The binder covered a helical surface on prefoldin subunit 4 from Capsaspora owczarzaki, where acidic side chains lay among leucines and threonines. It was a 114-residue nanobody, numbered here sequentially along its chain. All structures and binding effects were model predictions, not experimental findings.

Target: MSTSSNRAAAVASDSEPQLTWEDQERINLFGRLNNRADELDELIKINKKRLDGFSDAEESILLADSDEAPVRYRLGEVFVEMPADKATEMLTAATEKVTAEVNKQQEEVASIRAKMVELKRALYAKLGDTINLESGDDE

Starting nanobody: DVQLQESGGGLVQAGGSLRLSCAASGSVLSFRTIGWWRQAPGKEREFVARIIGNVSTTLADSVKGRFTISIDSAENTLALQMNRLKPEDTAVYYCFASNGKGYWGQGTQVTVSS

Predicted starting complex, target first:
Amino acid sequence: MSTSSNRAAAVASDSEPQLTWEDQERINLFGRLNNRADELDELIKINKKRLDGFSDAEESILLADSDEAPVRYRLGEVFVEMPADKATEMLTAATEKVTAEVNKQQEEVASIRAKMVELKRALYAKLGDTINLESGDDE
Amino acid sequence: DVQLQESGGGLVQAGGSLRLSCAASGSVLSFRTIGWWRQAPGKEREFVARIIGNVSTTLADSVKGRFTISIDSAENTLALQMNRLKPEDTAVYYCFASNGKGYWGQGTQVTVSS
Repeated sequence: MSTSSNRAAAVASDSEPQLTWEDQERINLFGRLNNRADELDELIKINKKRLDGFSDAEESILLADSDEAPVRYRLGEVFVEMPADKATEMLTAATEKVTAEVNKQQEEVASIRAKMVELKRALYAKLGDTINLESGDDE
Repeated sequence: DVQLQESGGGLVQAGGSLRLSCAASGSVLSFRTIGWWRQAPGKEREFVARIIGNVSTTLADSVKGRFTISIDSAENTLALQMNRLKPEDTAVYYCFASNGKGYWGQGTQVTVSS
């Protein structure tokens, strides 16, 4: 399963260099790293949308300029009515938590991409143009 | 008590550009959220753009591709670069910042002539 995504990169051709099983392991690792990076990029996108929603809710509460009306706050799959100051407190806490998640995910992606650059250099140095590792990041 | 001061508004011809700045009495990087809202004559105040921490930037659909929001760390300001301005962009633009409590600037007028 983990090897299927990088088969387009390992072109079976009439080129003179042959893949060793060590070379195949590096190609497979590159593919697994690329898949994990893509997964994290999607999670980051989702979390950024959550952050935007938290901020929109907080700003809307402040524009209402009233602590008298309860607001509806999303808790899991349900909405709960609560005072505006309580909702703001909960939005602040949620924002902090999700921001920390995004920072951690971005650090992991950066680490993964650095490893992929090293693998790509090693594989191209040995195998030249018989392989193609460039298609994974166009999106 | 945080004070926000907008600048850079004015009159511009349609298709032109303006750059708004927002200075804060403290560091702009200390805010969890900072951004811009605007209010056109006779309309409710509407969202334009925001930055959340160092991780997320959002623009309203009506300004995507034309406006850019950024923080200038050297000047300690929030900026809004507005390109390809349209008459419907005419509004008072307000800087907004939050670190759990929200703050608004006084506003700066942008007028786009046809």

One stretch of the target contributed Lys48 through Leu63, and another Thr88 through Asn103. The nanobody met them with its three CDR loops and framework Trp37 and Trp104. Mutations below are always in the nanobody, and each variant was compared with the baseline, the best design up to that point.

## Variant 1: Thr58→Ala

Thr58, in CDR2, hydrogen-bonded to the target's Asp52 and packed against it. With Thr58→Ala applied, predicted binding was maintained, and the baseline stayed. Alanine kept the packing without the hydrogen bond, while the binder's Ile52 gained contact with target Asp52 and its Arg45 with target Leu63. The hydroxyl therefore seemed dispensable.

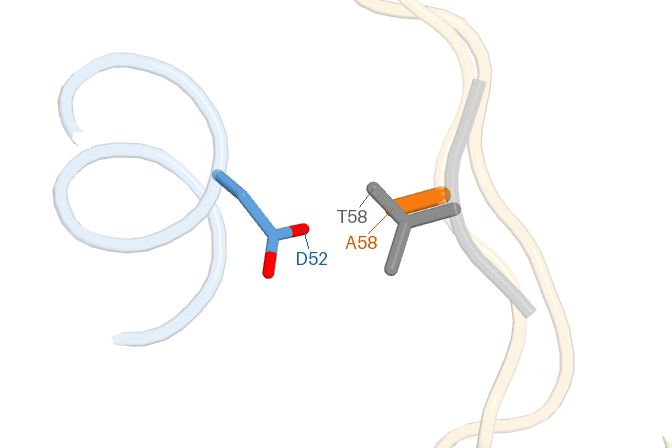
Thr58→Ala beside target Asp52, with the old side chain gray, the new one orange and target residues blue. Dashes in these pictures mark polar contacts in a single prediction; the text follows the consensus of the predictions, so the two can differ.

## Variant 2: Ile52→Asn, Gly100→Ala, Gly102→Asp

Ile52, in CDR2, rested on target Leu51 and Ser55. In CDR3, Gly100 grazed target Glu58, Thr88 and Thr92, and Gly102 grazed Leu62. The computed verdict was strongly destabilizing for binding. No reliable pose emerged, and the variant was dropped. Losing a hydrophobic contact or adding an acid near an acidic surface could each have hurt.

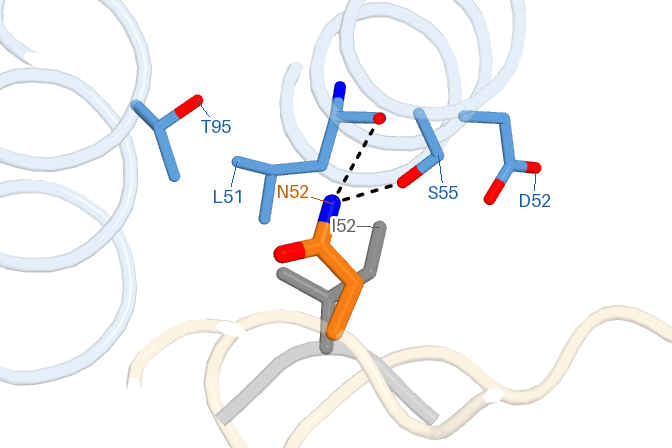
Ile52→Asn with target Leu51, Asp52, Ser55 and Thr95.

## Variant 3: Ile52→Glu, Val55→Ala, Gly102→Ser

This variant changed Ile52 and Gly102 again, along with CDR2 Val55, which packed against target Thr99 and Val102 and made a backbone hydrogen bond to Lys48. Relative to the baseline, the model strongly disfavored complex formation, and the mutations were discarded. The binder could not be placed with confidence. Glutamate would have brought negative charge near target Asp52, and alanine would have offered less packing, though neither was isolated.

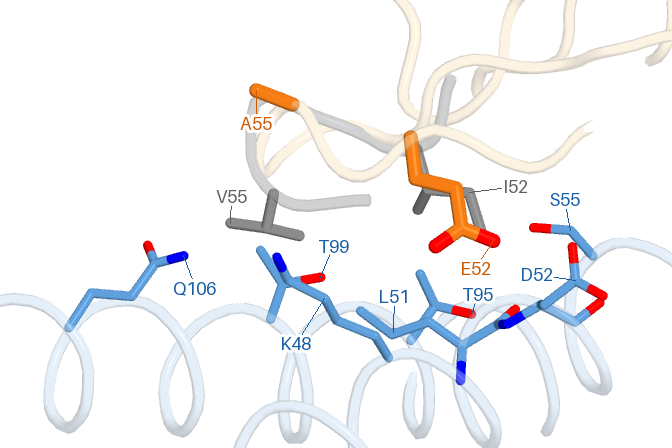
Ile52→Glu and Val55→Ala, laid onto the earlier pose, near target Lys48, Leu51, Asp52, Ser55 and Thr99.

## Variant 4: Arg32→Leu

Arg32, in CDR1, lay across target Thr92, Thr95 and Glu96 and formed a salt bridge with the last. The Arg32→Leu variant was a better predicted binder and became the baseline. Leucine packed against Thr95 and Glu96, giving up the salt bridge and the Thr92 contact. An exposed ion pair often contributes little, and a compact nonpolar side chain probably suited the threonine methyl groups better.

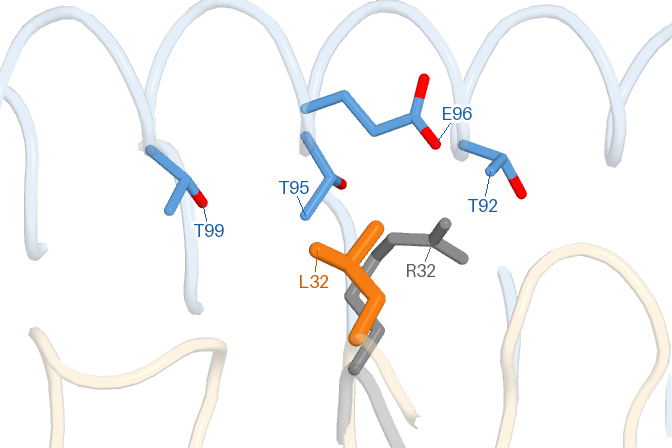
Arg32→Leu against target Thr92, Thr95, Glu96 and Thr99.

## Variant 5: Ser56→Ala

Ser56, in CDR2, leaned on target Lys48. Ser56→Ala was predicted to preserve affinity, so the baseline kept serine. Alanine made the same contact, suggesting that the hydroxyl mattered little. Nearby, the binder's Arg50 lost hydrogen bonds to target Ser55 and the Asp52 backbone but packed against Asp56, and the binder's Thr33 gained a hydrogen bond to Ser55.

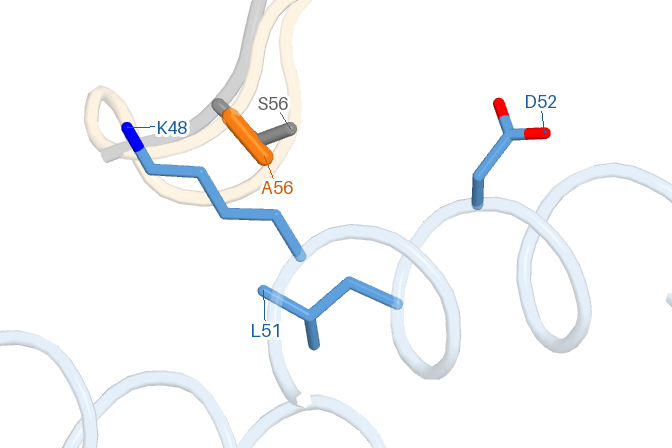
Ser56→Ala with target Lys48, Leu51 and Asp52.

## Variant 6: Arg50→Asn, Phe96→Arg, Tyr103→Val

Arg50, in CDR2, formed salt bridges with target Asp52, Asp56 and Glu59 and hydrogen-bonded to Ser55 and the Asp52 backbone. In CDR3, Phe96 packed against target Glu59 and Leu62, while Tyr103 only brushed Leu62. With all three mutations applied, modelled binding was sharply reduced, and none was kept. There was no dependable pose to inspect. Removing the cation from three carboxylates was a plausible cause, as was replacing an aromatic contact with a charge.

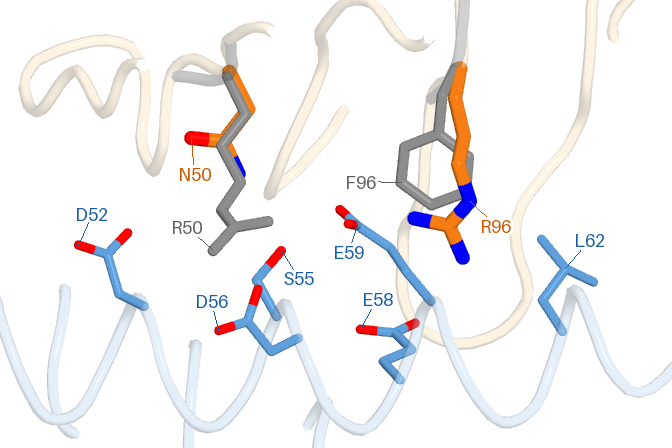
Arg50→Asn and Phe96→Arg, laid onto the earlier pose, facing target Asp52, Asp56, Glu59 and Leu62.

## Variant 7: Arg50→Lys, Ser56→Ala, Lys101→Arg

Arg50 still engaged the target's three acids and Ser56 its Lys48, while CDR3 Lys101 had no persistent contact. The computed verdict was stabilizing for binding, and all three mutations entered the baseline.

Lys50 retained the three salt bridges and the hydrogen bond to target Ser55, though not the one to the Asp52 backbone. Ala56 touched target Lys48 and Leu51, and Arg101 skimmed Leu62. The binder's Leu32 reached target Thr92, its Ile52 met Asp52 and its Thr33 bonded to Ser55, while its Trp37 lost a hydrogen bond to Glu59. Since Ser56→Ala alone had been neutral, lysine's smaller charged group perhaps fitted the acidic cluster better, but this variant could not establish that.

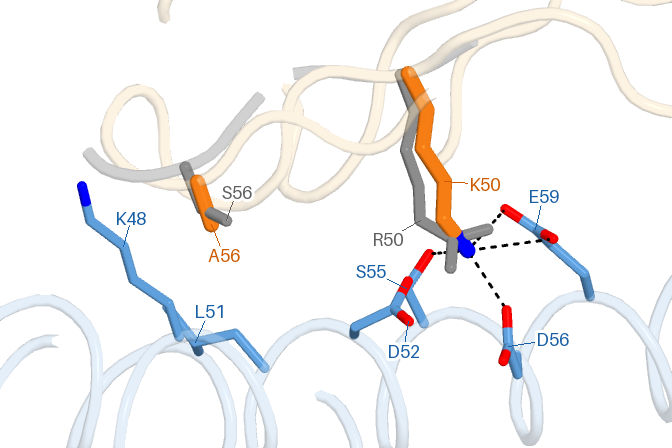
Arg50→Lys and Ser56→Ala with target Lys48, Leu51, Asp52, Ser55, Asp56 and Glu59.

## Variant 8: Lys50→Arg, Gly53→Val, Ser98→Arg

Lys50 held the acidic cluster, CDR2 Gly53 lay just within reach of target Thr99, and CDR3 Ser98 hydrogen-bonded to target Glu58. Relative to the baseline, these mutations seemed in the model to strongly disfavor the complex, and were set aside.

Arg50 kept the salt bridges, Arg98 added one to target Glu58, and Val53 found no steady partner. However, the binder's positions 33 and 50 both lost hydrogen bonds to target Ser55, and its Leu32 shifted from Thr92 and Thr95 to Glu96. Three larger side chains may have disturbed the fit more than a new ion pair could repay.

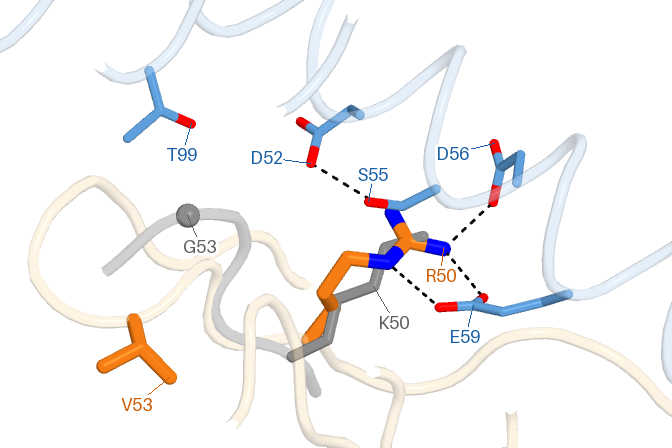
Lys50→Arg and Gly53→Val with target Asp52, Ser55, Asp56, Glu59 and Thr99.

## Variant 9: Thr33→Ser, Gly53→Thr, Gly100→Arg

Thr33, in CDR1, hydrogen-bonded to target Ser55, Gly53 grazed Thr99, and Gly100 made a backbone hydrogen bond to Glu58. This variant was a better predicted binder and replaced the baseline.

Thr53 both packed against target Thr99 and hydrogen-bonded to it. Arg100 kept the backbone bond and added packing against target Thr92, while Ser33 only brushed Ser55 and Glu59. The binder's Phe96 gained target Leu63, and its Leu32 lost Thr95. Replacing two glycines plausibly filled unused space and steadied the loops, though the credit could not be divided from this result.

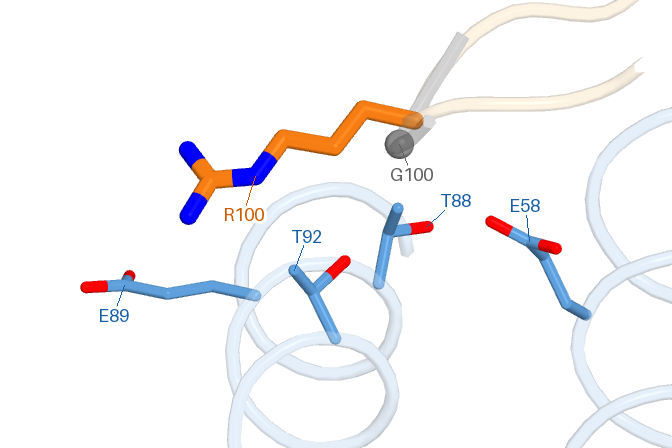
Gly100→Arg among target Glu58, Thr88, Glu89 and Thr92.

## Variant 10: Leu32→Phe, Val55→Tyr, Phe96→Tyr

Leu32 packed against target Thr92, Val55 against Thr99 and Val102, and Phe96 against Leu63. Together, the mutations were predicted to reduce affinity greatly, and the baseline stood. The model found no convincing pose. All three enlarged side chains that were already in contact, so crowding was a reasonable guess.

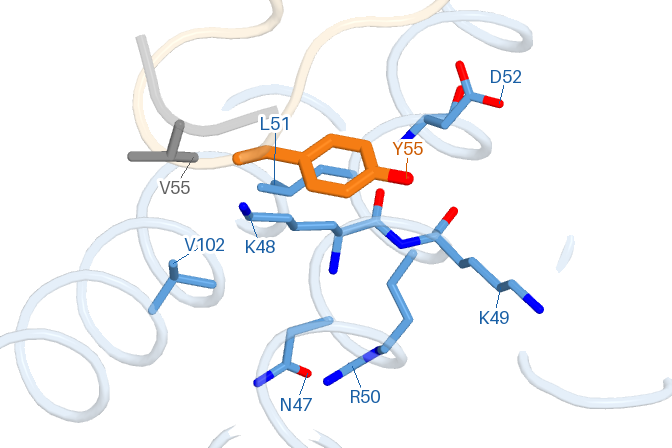
Val55→Tyr, laid onto the earlier pose, near target Lys48, Leu51, Asp52 and Val102.

## Variant 11: Ser33→Asp

Ser33 made only glancing contact with target Ser55 and Glu59. With Ser33→Asp applied, expected binding fell steeply, and serine was retained. No trustworthy pose remained. The carboxylate would have sat near target Glu58 and Glu59, so charge repulsion was the likely cause, even from a position that had touched so little.

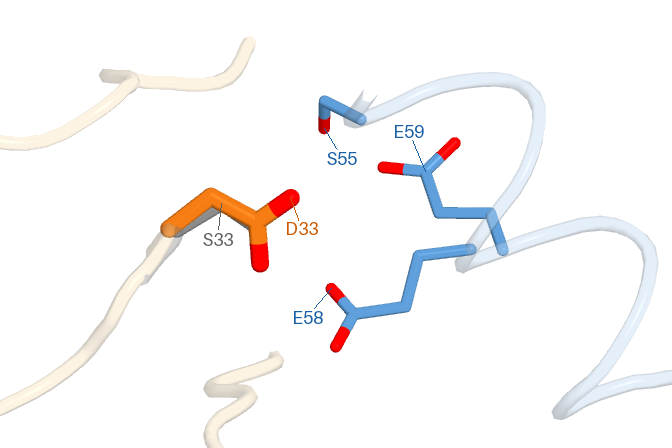
Ser33→Asp, laid onto the earlier pose, beside target Ser55, Glu58 and Glu59.

## Variant 12: Leu32→Tyr, Thr53→Ala, Arg101→Val

Leu32 rested on target Thr92, Thr53 packed and hydrogen-bonded with Thr99, and Arg101 skimmed Leu62. The computed verdict was destabilizing for binding, leaving the baseline in place. Each replacement kept its neighbor, but Ala53 could not form the hydrogen bond. That was the clearest loss, although the bulkier tyrosine or the removal of a positive charge may have contributed.

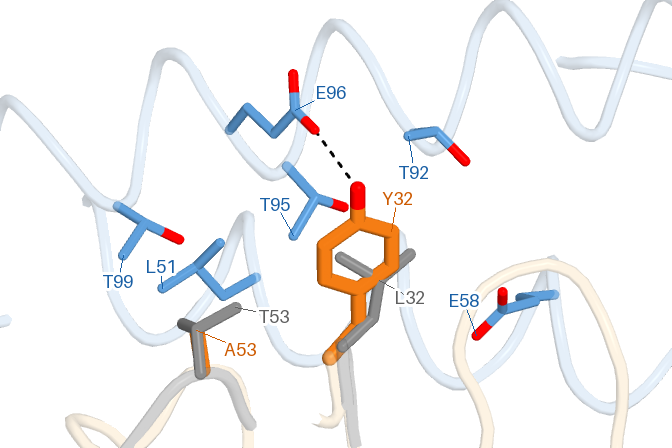
Leu32→Tyr and Thr53→Ala with target Thr92, Thr95, Glu96 and Thr99.

## Variant 13: Arg100→Gly

Arg100 packed against target Thr92 and bonded to Glu58 through its backbone. Relative to the baseline, Arg100→Gly strongly disfavored the modelled complex, so arginine stayed. Glycine lost the hydrogen bond and merely grazed target Thr88 and Thr92. This reversion showed that the baseline depended on Arg100 in the model. Glycine had made the same backbone bond earlier, so arginine probably mattered through packing, loop rigidity or its charge near an acidic surface.

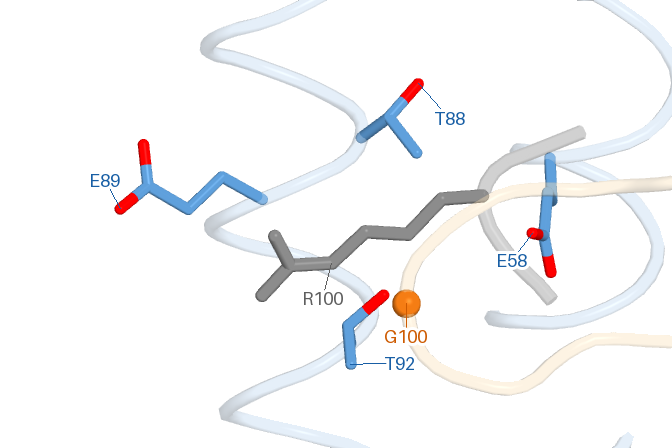
Arg100→Gly with target Glu58, Thr88, Glu89 and Thr92.

## Variant 14: Lys50→Arg

Lys50 bridged target Asp52, Asp56 and Glu59, hydrogen-bonded to Ser55 and packed against Glu59. The Lys50→Arg variant was a worse predicted binder and was not adopted. Arginine kept all three salt bridges but lost the Ser55 bond and packed against Ser55 and Asp56 instead. The binder's Phe96 moved from target Leu63 to Glu59, and its Arg100 traded the Glu58 backbone bond for a salt bridge with Glu96. With charge unchanged, the preference for lysine probably reflected shape.

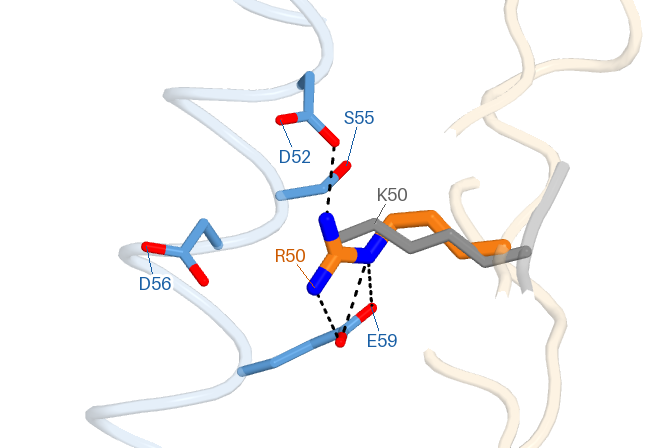
Lys50→Arg facing target Asp52, Ser55, Asp56 and Glu59.

## Variant 15: Val55→Phe, Ala56→Phe, Arg101→Leu

Val55 packed against target Thr99 and Val102 and bonded through its backbone to Lys48. Ala56 touched target Lys48 and Leu51, and Arg101 skimmed Leu62. This set was predicted to reduce affinity greatly and was rejected.

Phe55 reached target Val102 and Gln106 but lost Thr99 and the backbone bond. Phe56 added Val102, and Leu101 still only brushed Leu62. The binder's Lys50 and Thr58 lost their salt bridge and packing, respectively, with target Asp52, and its Thr53 lost the Thr99 hydrogen bond. Two adjacent rings may have pushed CDR2 out of position.

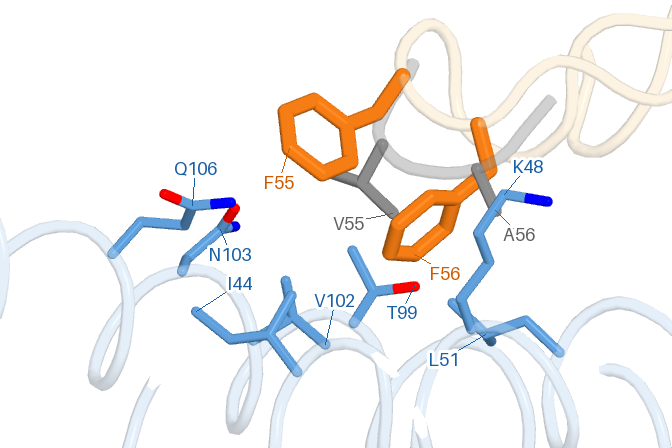
Val55→Phe and Ala56→Phe with target Lys48, Leu51, Thr99, Val102 and Gln106.

## What the predictions favored

Variant 9 was the best design overall, with a confidently modelled interface and far better predicted binding than the start. It carried Arg32→Leu, Thr33→Ser, Arg50→Lys, Gly53→Thr, Ser56→Ala, Gly100→Arg and Lys101→Arg.

Final nanobody: DVQLQESGGGLVQAGGSLRLSCAASGSVLSFLSIGWWRQAPGKEREFVAKIITNVATTLADSVKGRFTISIDSAENTLALQMNRLKPEDTAVYYCFASNRRGYWGQGTQVTVSS

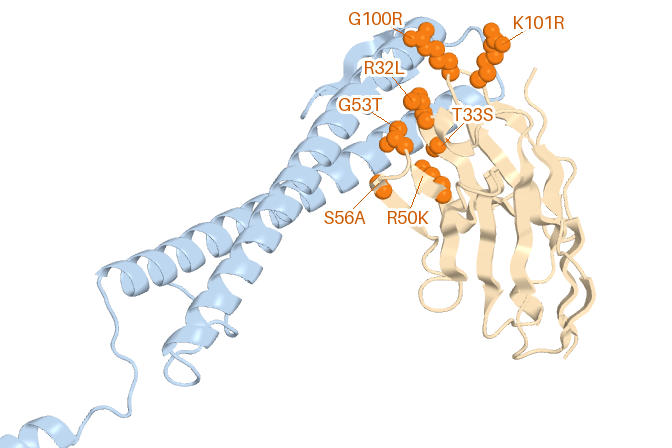
The final complex, with the target pale blue, the binder pale orange and the side chains that differ from the start shown as orange spheres.

The predictions favored a cation at binder position 50, lysine over arginine, facing target Asp52, Asp56 and Glu59. They also favored Arg100 beside target Glu58 and Thr92, and leucine over arginine at binder position 32. These preferences rested on single mutations.

Less directly, they supported compact CDR2 side chains: Ile52 on target Leu51, Val55 on Thr99 and Val102, and a small hydrogen-bonding residue such as Thr53 at Thr99. The binder's Trp37, Phe96 and Trp104 covered target Leu63, and its Ser98 bonded to Glu58. Binder positions 56 and 58 tolerated alanine.

The clearest thing to avoid was an acid at binder position 33, which was best kept small and neutral. Polar replacements for the binder's Ile52 and aromatic rings at its positions 32, 55 and 56 also fared poorly in the predictions, though they were tested only in combinations.